# Mutating an antibody Fv against an acyl carrier protein

The surface this binder covers is built from two short helical stretches and neighbouring loops, where hydrophobic side chains sit among serines and charged residues. It belongs to an acyl carrier protein from Coriobacteriia. No binding has been measured: every structure and outcome here is a computed prediction.

Target: MFESVKDILEHYTEYEVREDSSLMGDLRLSSFDLAAIVAEFEDRFSITVDDRDIVNLVTVQDVIDYLEKKTR

Starting Fv: VH: EVQLVESGGGLVQPGGSLRLSCAASGYTFTDHAINWVRQAPGKGLEWVGWINTYTGETTYAADFKRRFTFSLDTSKSTAYLQMNSLRAEDTAVYYCAKGPDVALPSIRWFAVWGQGTLVTVSS VL: DIQMTQSPSSLSASVGDRVTITCSASQDIDYYLNWYQQKPGKAPKVLIYFADYLQSGVPSRFSGSGSGTDFTLTISSLQPEDFATYYCQQSRVLPVTFGQGTKVEIK

Here is the predicted structure of the unmutated complex.
Amino acid sequence: MFESVKDILEHYTEYEVREDSSLMGDLRLSSFDLAAIVAEFEDRFSITVDDRDIVNLVTVQDVIDYLEKKTR
Amino acid sequence: EVQLVESGGGLVQPGGSLRLSCAASGYTFTDHAINWVRQAPGKGLEWVGWINTYTGETTYAADFKRRFTFSLDTSKSTAYLQMNSLRAEDTAVYYCAKGPDVALPSIRWFAVWGQGTLVTVSS
Amino acid sequence: DIQMTQSPSSLSASVGDRVTITCSASQDIDYYLNWYQQKPGKAPKVLIYFADYLQSGVPSRFSGSGSGTDFTLTISSLQPEDFATYYCQQSRVLPVTFGQGTKVEIK
Repeated sequence: MFESVKDILEHYTEYEVREDSSLMGDLRLSSFDLAAIVAEFEDRFSITVDDRDIVNLVTVQDVIDYLEKKTR
Repeated sequence: EVQLVESGGGLVQPGGSLRLSCAASGYTFTDHAINWVRQAPGKGLEWVGWINTYTGETTYAADFKRRFTFSLDTSKSTAYLQMNSLRAEDTAVYYCAKGPDVALPSIRWFAVWGQGTLVTVSS
Repeated sequence: DIQMTQSPSSLSASVGDRVTITCSASQDIDYYLNWYQQKPGKAPKVLIYFADYLQSGVPSRFSGSGSGTDFTLTISSLQPEDFATYYCQQSRVLPVTFGQGTKVEIK
């Protein structure tokens, strides 16, 4: 899961993607980047992302945990 | 501290023009859209539109599309509202607003508002 | 455009009263409904987002409920600082639209 998440995130940040990286702080992703990223995750993992879930996703690990839950 | 400060309001005659400013501080300006909302005296809230501060893409409510133009100066972390062909019914307090820090542009509640700037269109 | 209708347009209440304000959307907006408080001469302040999520720093006496087309803001025990105008706002589709407001006055 981490490698799949990293593969997508690397298109939007010049910073090192680690599991503990914060999306907006460490990776410097904007809210506009996050919108594009969500669309790529929905397509790649064949899921629907609930907007209410997004406000709690702070780190790369949070994203991994969320995607693993949604793809079970 | 995240802040938005509007300026540029004042008295203008019908048919006139006015440019409002929205100066942002305390966050990365290009990370979040700027919304414009107005409120006529004693009336409710009316969304004017928004600008994507990263791409410059704009969306206007239909009533404003022809007369109002949004723009940016990202070096000053400032959004502008250019109003042309002003009418008496454009008299209102104009606010700029942004969403929450972690929200997507599609998540459109306004967590931070400026204090507003009054535009009066009168002879 | 989605029309947002608040009820009542105004109400009078006493400190300690339970106050309810309703908001109806002209079409399904799922949970994309927000509530704002506005005091005279001030900008609006968000209280509730996603229909029932409490904004940080907002007292727990405020709560929201509903989904689809019908929503409610509740103040469980009205305080002196709660006398204000309240607006609902849908964020499902553009253009963003607001209810006409509900003025809460001291009885």

Binder residues are marked HC (heavy chain) or LC (light chain), and unmarked residues are the target's. Numbering is sequential along each chain. Each trial mutates the running best, initially the starting Fv.

## Trial 1: HC D31N + HC T53N

HC Asp31, in CDR-H1, rests on Ser30 and hydrogen-bonds through its backbone to Ser31. HC Thr53, in CDR-H2, grazes Phe32. How does this variant fare against the running best?

Prediction: About equally, so the starting Fv stays.

HC Asn31 adds contact with Met24 and a hydrogen bond to the Leu29 backbone, while HC Asn53 finds no lasting partner. LC Tyr31 loses some contact with Asp50 and Asp51, so gains and losses may cancel.

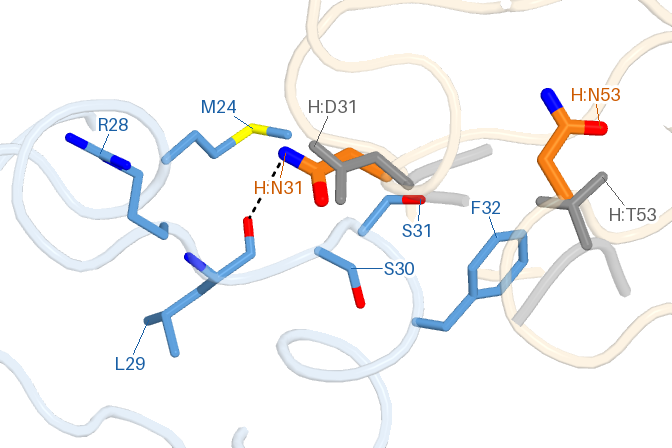
HC D31N + HC T53N near Met24 and Leu29 to Phe32, with old side chains gray, new ones orange and target residues blue. Dashes in these pictures mark polar contacts in a single prediction; the description keeps to bonds found in a majority of the models.

## Trial 2: HC P105I + LC Y31W

HC Pro105, in CDR-H3, lies against Ser31 and Ala35. LC Tyr31, in CDR-L1, hydrogen-bonds to Asp50 and the Asp51 backbone and touches Arg52. Is predicted affinity enhanced?

Prediction: No, diminished.

No reliable pose emerges. Isoleucine removes proline's constraint on the loop, and tryptophan replaces a phenol with a bulkier ring; either could be responsible.

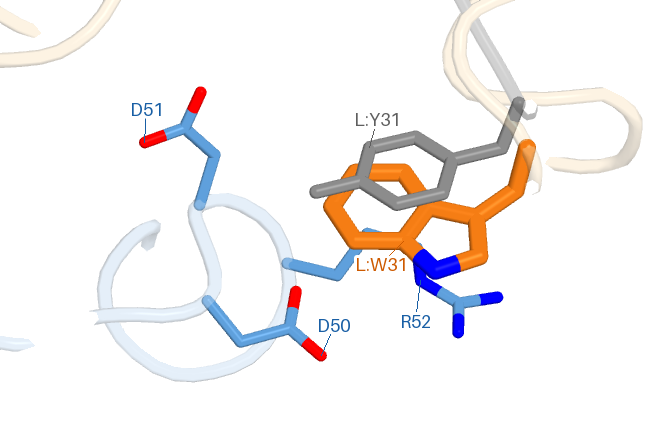
LC Y31W beside Asp50, Asp51 and Arg52.

## Trial 3: HC L104P + LC Y53F

HC Leu104, in CDR-H3, contacts Leu34 and Ile54. LC Tyr53, in CDR-L2, leans on Arg52. Would these mutations be expected to raise or lower binding?

Prediction: Neither; binding likely stays unchanged.

HC Pro104 keeps the hydrophobic contacts and adds Ala35, and LC Phe53 still meets Arg52. The tyrosine hydroxyl seems dispensable in this design.

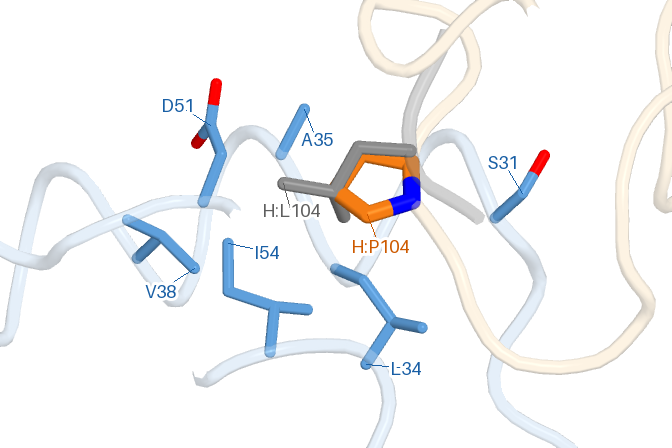
HC L104P with Leu34, Ala35 and Ile54.

## Trial 4: HC H32S + HC N52S

HC His32 brushes Met24, Ser31 and Phe32, while HC Asn52 sits against Phe32. How does the pair of serines compare with the running best?

Prediction: It fares about equally.

Both serines contact the target only faintly, and LC Tyr31 loses its hydrogen bond to the Asp51 backbone. Neither original side chain appears essential at this stage.

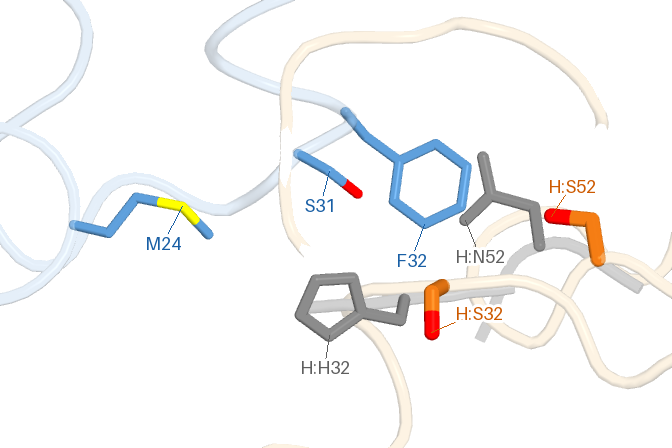
HC H32S + HC N52S near Met24, Ser31 and Phe32.

## Trial 5: HC D31N + HC L104R

HC Asp31 meets Ser30 and Ser31, and HC Leu104 covers Leu34 and Ile54. Does this variant show enhanced predicted affinity?

Prediction: No, comparable.

HC Asn31 keeps the aspartate's contacts. HC Arg104 leaves Leu34, lies along Ala35, Val38 and Ile54, and forms salt bridges with Glu42 and Asp51. The cost of taking charged groups out of water may offset those bridges.

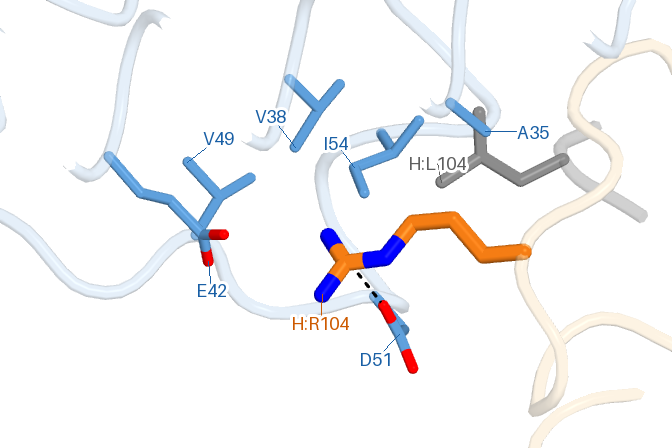
HC L104R with Ala35, Val38, Glu42, Asp51 and Ile54, the old binder laid onto the new pose.

## Trial 6: HC L104I + LC Y32G

HC Leu104 touches Leu34 and Ile54, and LC Tyr32 both presses against Asp51 and hydrogen-bonds to it. Should binding be expected to rise or fall?

Prediction: Fall, most likely.

The complex cannot be placed with confidence. Glycine deletes both ring and hydroxyl, making it the likelier cause, although isoleucine's branching near the backbone may also matter.

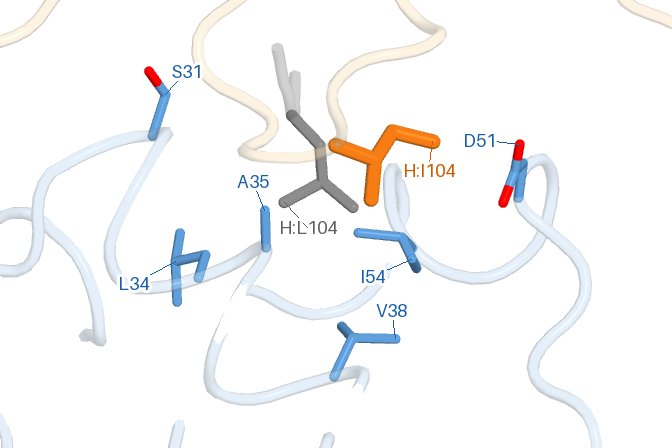
HC L104I near Leu34, Asp51 and Ile54.

## Trial 7: HC T53F + LC F50E

HC Thr53 lies at the edge of Phe32. LC Phe50, in CDR-L2, rests on Asp51 and Arg52. How does this variant fare?

Prediction: Worse than the running best.

Its pose is uncertain. Glutamate removes an aromatic surface and could put negative charge beside Asp51, while the added HC phenylalanine might crowd Phe32.

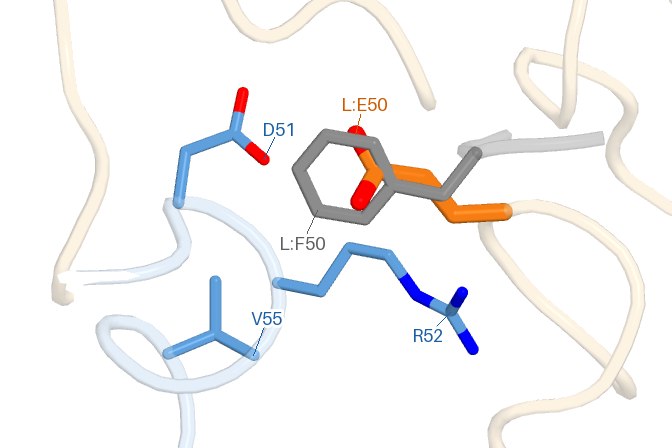
LC F50E beside Asp51, Arg52 and Val55.

## Trial 8: HC D31Q + HC Y54D

HC Asp31 engages Ser30 and Ser31, and HC Tyr54, in CDR-H2, lies against Phe32. Is affinity predicted to improve?

Prediction: Yes, greatly. This variant becomes the running best.

HC Gln31 keeps the earlier contacts and also nestles against Met24 and Leu29, hydrogen-bonding to their backbones. HC Asp54 still touches Phe32, and HC His32 settles onto Met24. Glutamine's extra reach over asparagine plausibly helps, but neither mutation is tested alone.

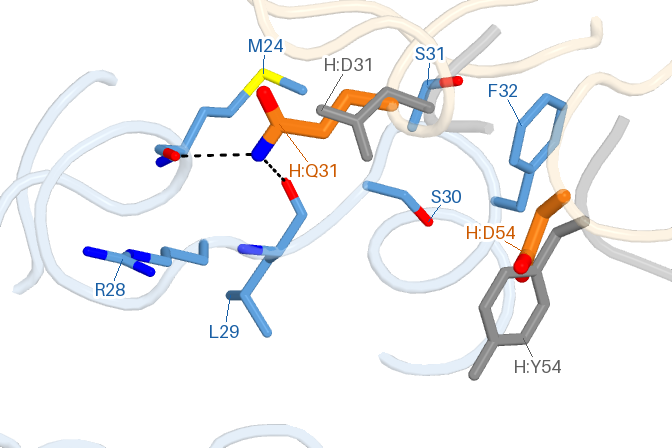
HC D31Q + HC Y54D with Met24, Leu29, Ser30, Ser31 and Phe32.

## Trial 9: HC H32R + HC S106D

HC His32 now contacts Met24, while HC Ser106, in CDR-H3, only skims Asp51. Would these mutations be expected to raise or lower binding?

Prediction: Raise it substantially. They join HC D31Q + HC Y54D in the running best.

Both new residues contact Ser31, and HC Asp106 hydrogen-bonds to it. HC Ala103 also reaches Leu23, and HC Arg108 gains a salt bridge with Asp51. The pair may settle CDR-H3 into a better fit, though their shares cannot be separated.

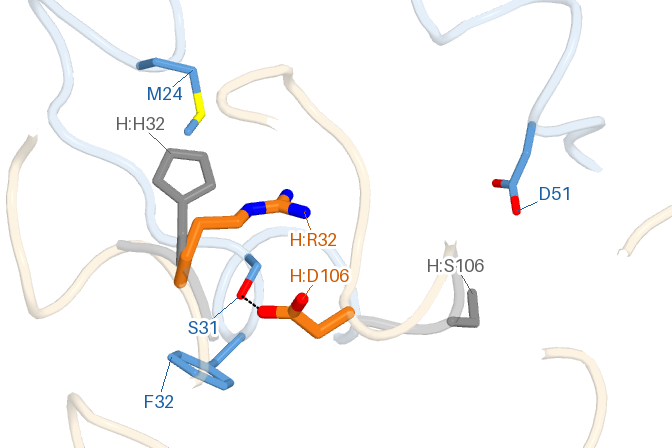
HC H32R + HC S106D with Met24, Ser31, Phe32 and Asp51.

## Trial 10: HC A33T + LC Y31Q

HC Ala33 sits against Phe32. LC Tyr31 spans Asp50 to Arg52, hydrogen-bonding to Asp50 and the Asp51 backbone. How does the variant compare?

Prediction: It fares far worse.

No dependable pose is found. Threonine may be too large beside Phe32, and glutamine, like tryptophan earlier, may fail to reproduce tyrosine's combination of ring and hydroxyl.

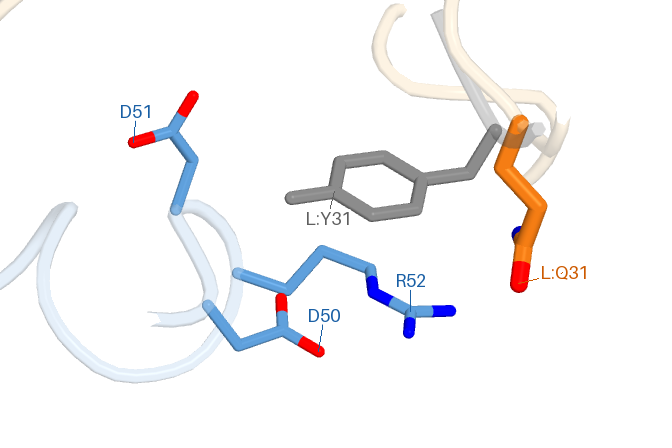
LC Y31Q near Asp50, Asp51 and Arg52, the variant laid onto the earlier design's pose.

## Trial 11: HC T30D + LC F50D

HC Thr30 lightly touches Ser30 and Phe32. LC Phe50 now covers Val55 as well as Asp51 and Arg52. Is predicted affinity enhanced?

Prediction: No, sharply diminished.

The binding arrangement is unresolved. As in trial 7, an acid replaces the LC ring near Asp51, so lost packing and repulsion are both plausible. HC Asp30 may contribute too.

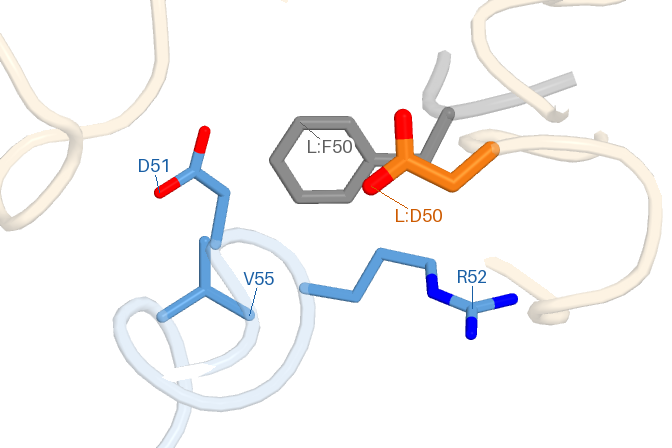
LC F50D beside Asp51, Arg52 and Val55.

## Trial 12: HC T53V + HC V102S

HC Thr53 grazes Phe32, and HC Val102 now makes only glancing contact with Met24, Leu34 and Val55. Should binding be expected to rise or fall?

Prediction: Fall, by a wide margin.

The replacements keep those faint contacts, which therefore explain little. However, HC Ala103 loses Leu23 and Leu34, and HC Arg108 loses its packing against Asp51, suggesting an indirect disturbance of CDR-H3.

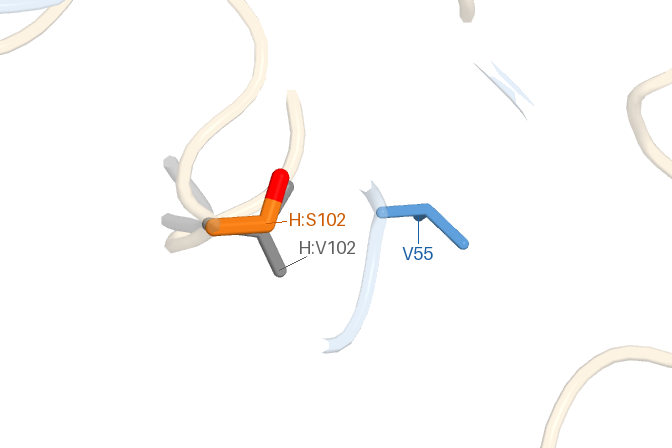
HC V102S near Val55.

## Trial 13: HC Q31M + HC L104A

HC Gln31 hydrogen-bonds to the Met24 and Leu29 backbones. HC Leu104 now rests on Asp51, Ile54 and Val55. How does this variant fare?

Prediction: Worse than the running best.

HC Met31 keeps the packing and adds Arg28, but cannot make those side-chain hydrogen bonds. HC Ala104 loses Asp51, and several neighbouring CDR-H3 contacts go, though others form. Both the missing amide and the smaller side chain could contribute.

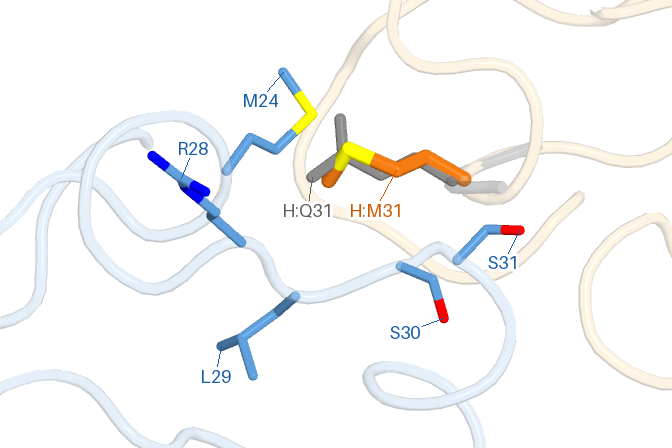
HC Q31M with Met24, Arg28, Leu29, Ser30 and Ser31.

## Trial 14: HC T30N + LC F50T

HC Thr30 is on the fringe of Ser30 and Phe32, while LC Phe50 lies across Asp51, Arg52 and Val55. Does predicted affinity improve?

Prediction: No, it drops steeply.

Again the pose is unreliable. Both replacements are neutral, so added charge cannot explain it. Losing the ring fits every LC Phe50 variant, although each also carries an HC mutation.

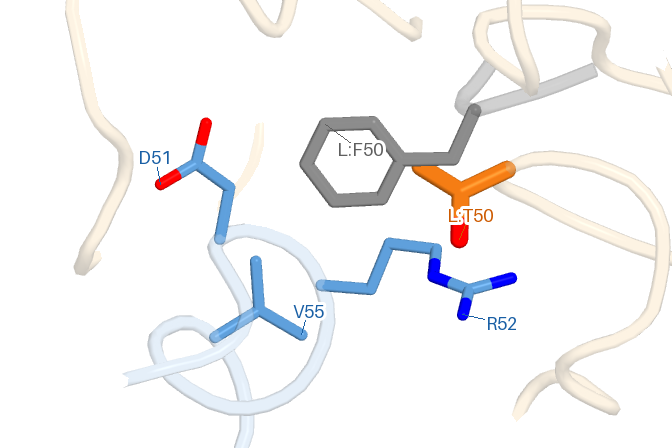
LC F50T beside Asp51, Arg52 and Val55.

## Trial 15: HC L104V + LC Y32F

HC Leu104 contacts Asp51, Ile54 and Val55, and LC Tyr32 hydrogen-bonds to Asp51. Would this pair be expected to raise or lower binding?

Prediction: Lower it considerably.

HC Val104 retains only Val55, LC Phe32 scarcely reaches Asp51, and HC Ala103 loses Leu23. Both LC Tyr32 variants lack the hydroxyl, suggesting that it matters, but both also alter HC Leu104.

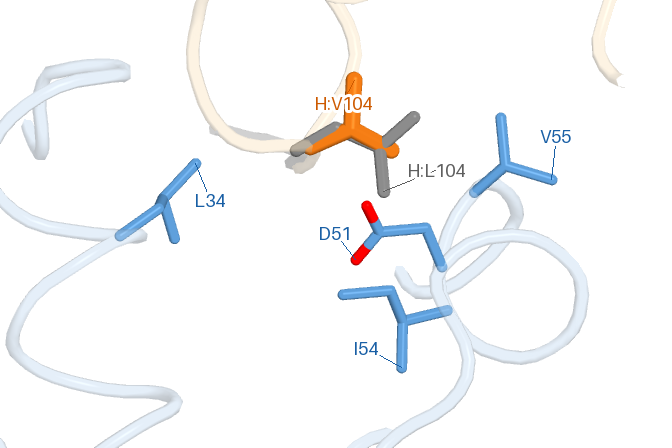
HC L104V with Leu34, Asp51, Ile54 and Val55.

## Trial 16: HC P105Q + HC R108Y

HC Pro105 now lies on Leu34 and Ala35, and HC Arg108 forms a salt bridge with Asp51. How does the variant compare with the running best?

Prediction: It fares far worse.

HC Gln105 holds no stable contact, and HC Tyr108 offers Asp51 only an uncharged hydrogen bond. HC Ala103 loses Leu23 and Leu34, and HC Leu104 loses Val55. A looser loop and the missing charge are both plausible causes.

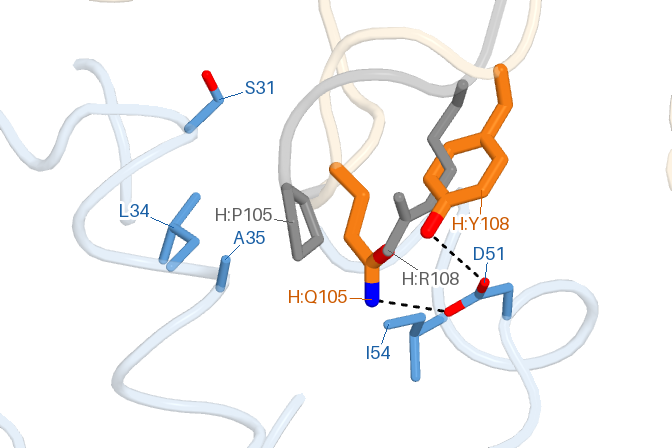
HC P105Q + HC R108Y with Ser31, Leu34, Ala35, Asp51 and Ile54.

## The final design

The overall best comes from trial 9 and carries HC D31Q + HC H32R + HC Y54D + HC S106D. It is predicted to bind far better than the starting Fv, with a confidently modelled interface.

Final Fv: VH: EVQLVESGGGLVQPGGSLRLSCAASGYTFTQRAINWVRQAPGKGLEWVGWINTDTGETTYAADFKRRFTFSLDTSKSTAYLQMNSLRAEDTAVYYCAKGPDVALPDIRWFAVWGQGTLVTVSS VL: DIQMTQSPSSLSASVGDRVTITCSASQDIDYYLNWYQQKPGKAPKVLIYFADYLQSGVPSRFSGSGSGTDFTLTISSLQPEDFATYYCQQSRVLPVTFGQGTKVEIK

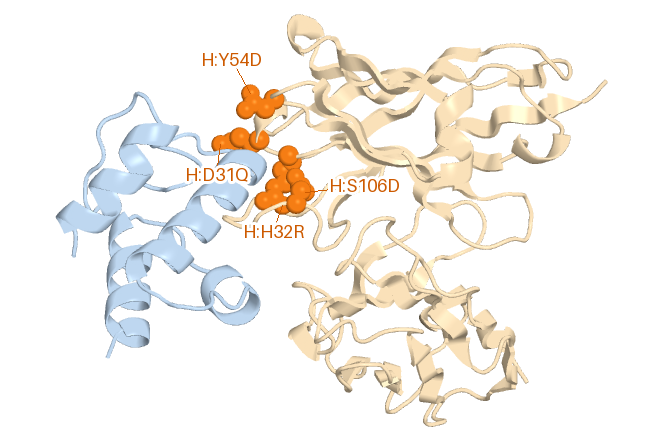
The whole final complex, with the target pale blue, the binder pale orange and the side chains that differ from the start as orange spheres.

## What this target wants from a binder

Because mutations come in pairs, preferences at single positions remain inferences.

Around Met24 to Phe32, the predictions favor HC Gln31, whose long amide side chain reaches the target's backbone, and HC Arg32 together with HC Asp106 at Ser31. Phe32 is surrounded by HC Ala33, HC Trp50, HC Asn52 and HC Asp54. That aspartate lies near the like-charged Asp33, so it may not be ideal.

Over Leu23, Leu34, Ala35, Ile54 and Val55, they favor a nonpolar CDR-H3 stretch from HC Val102 to HC Pro105. HC Leu104 can give way to proline or arginine in the starting Fv, but variants with isoleucine, alanine or valine there fare worse.

Around Asp50 to Arg52, they favor the positive charge of HC Arg108, the rings and hydroxyls of LC Tyr31 and LC Tyr32, and aromatic side chains at LC positions 50 and 53.

The predictions argue against replacing LC Phe50 with small or acidic residues, giving up either CDR-L1 tyrosine, or disturbing HC Pro105 and the residues that may hold CDR-H3 in shape.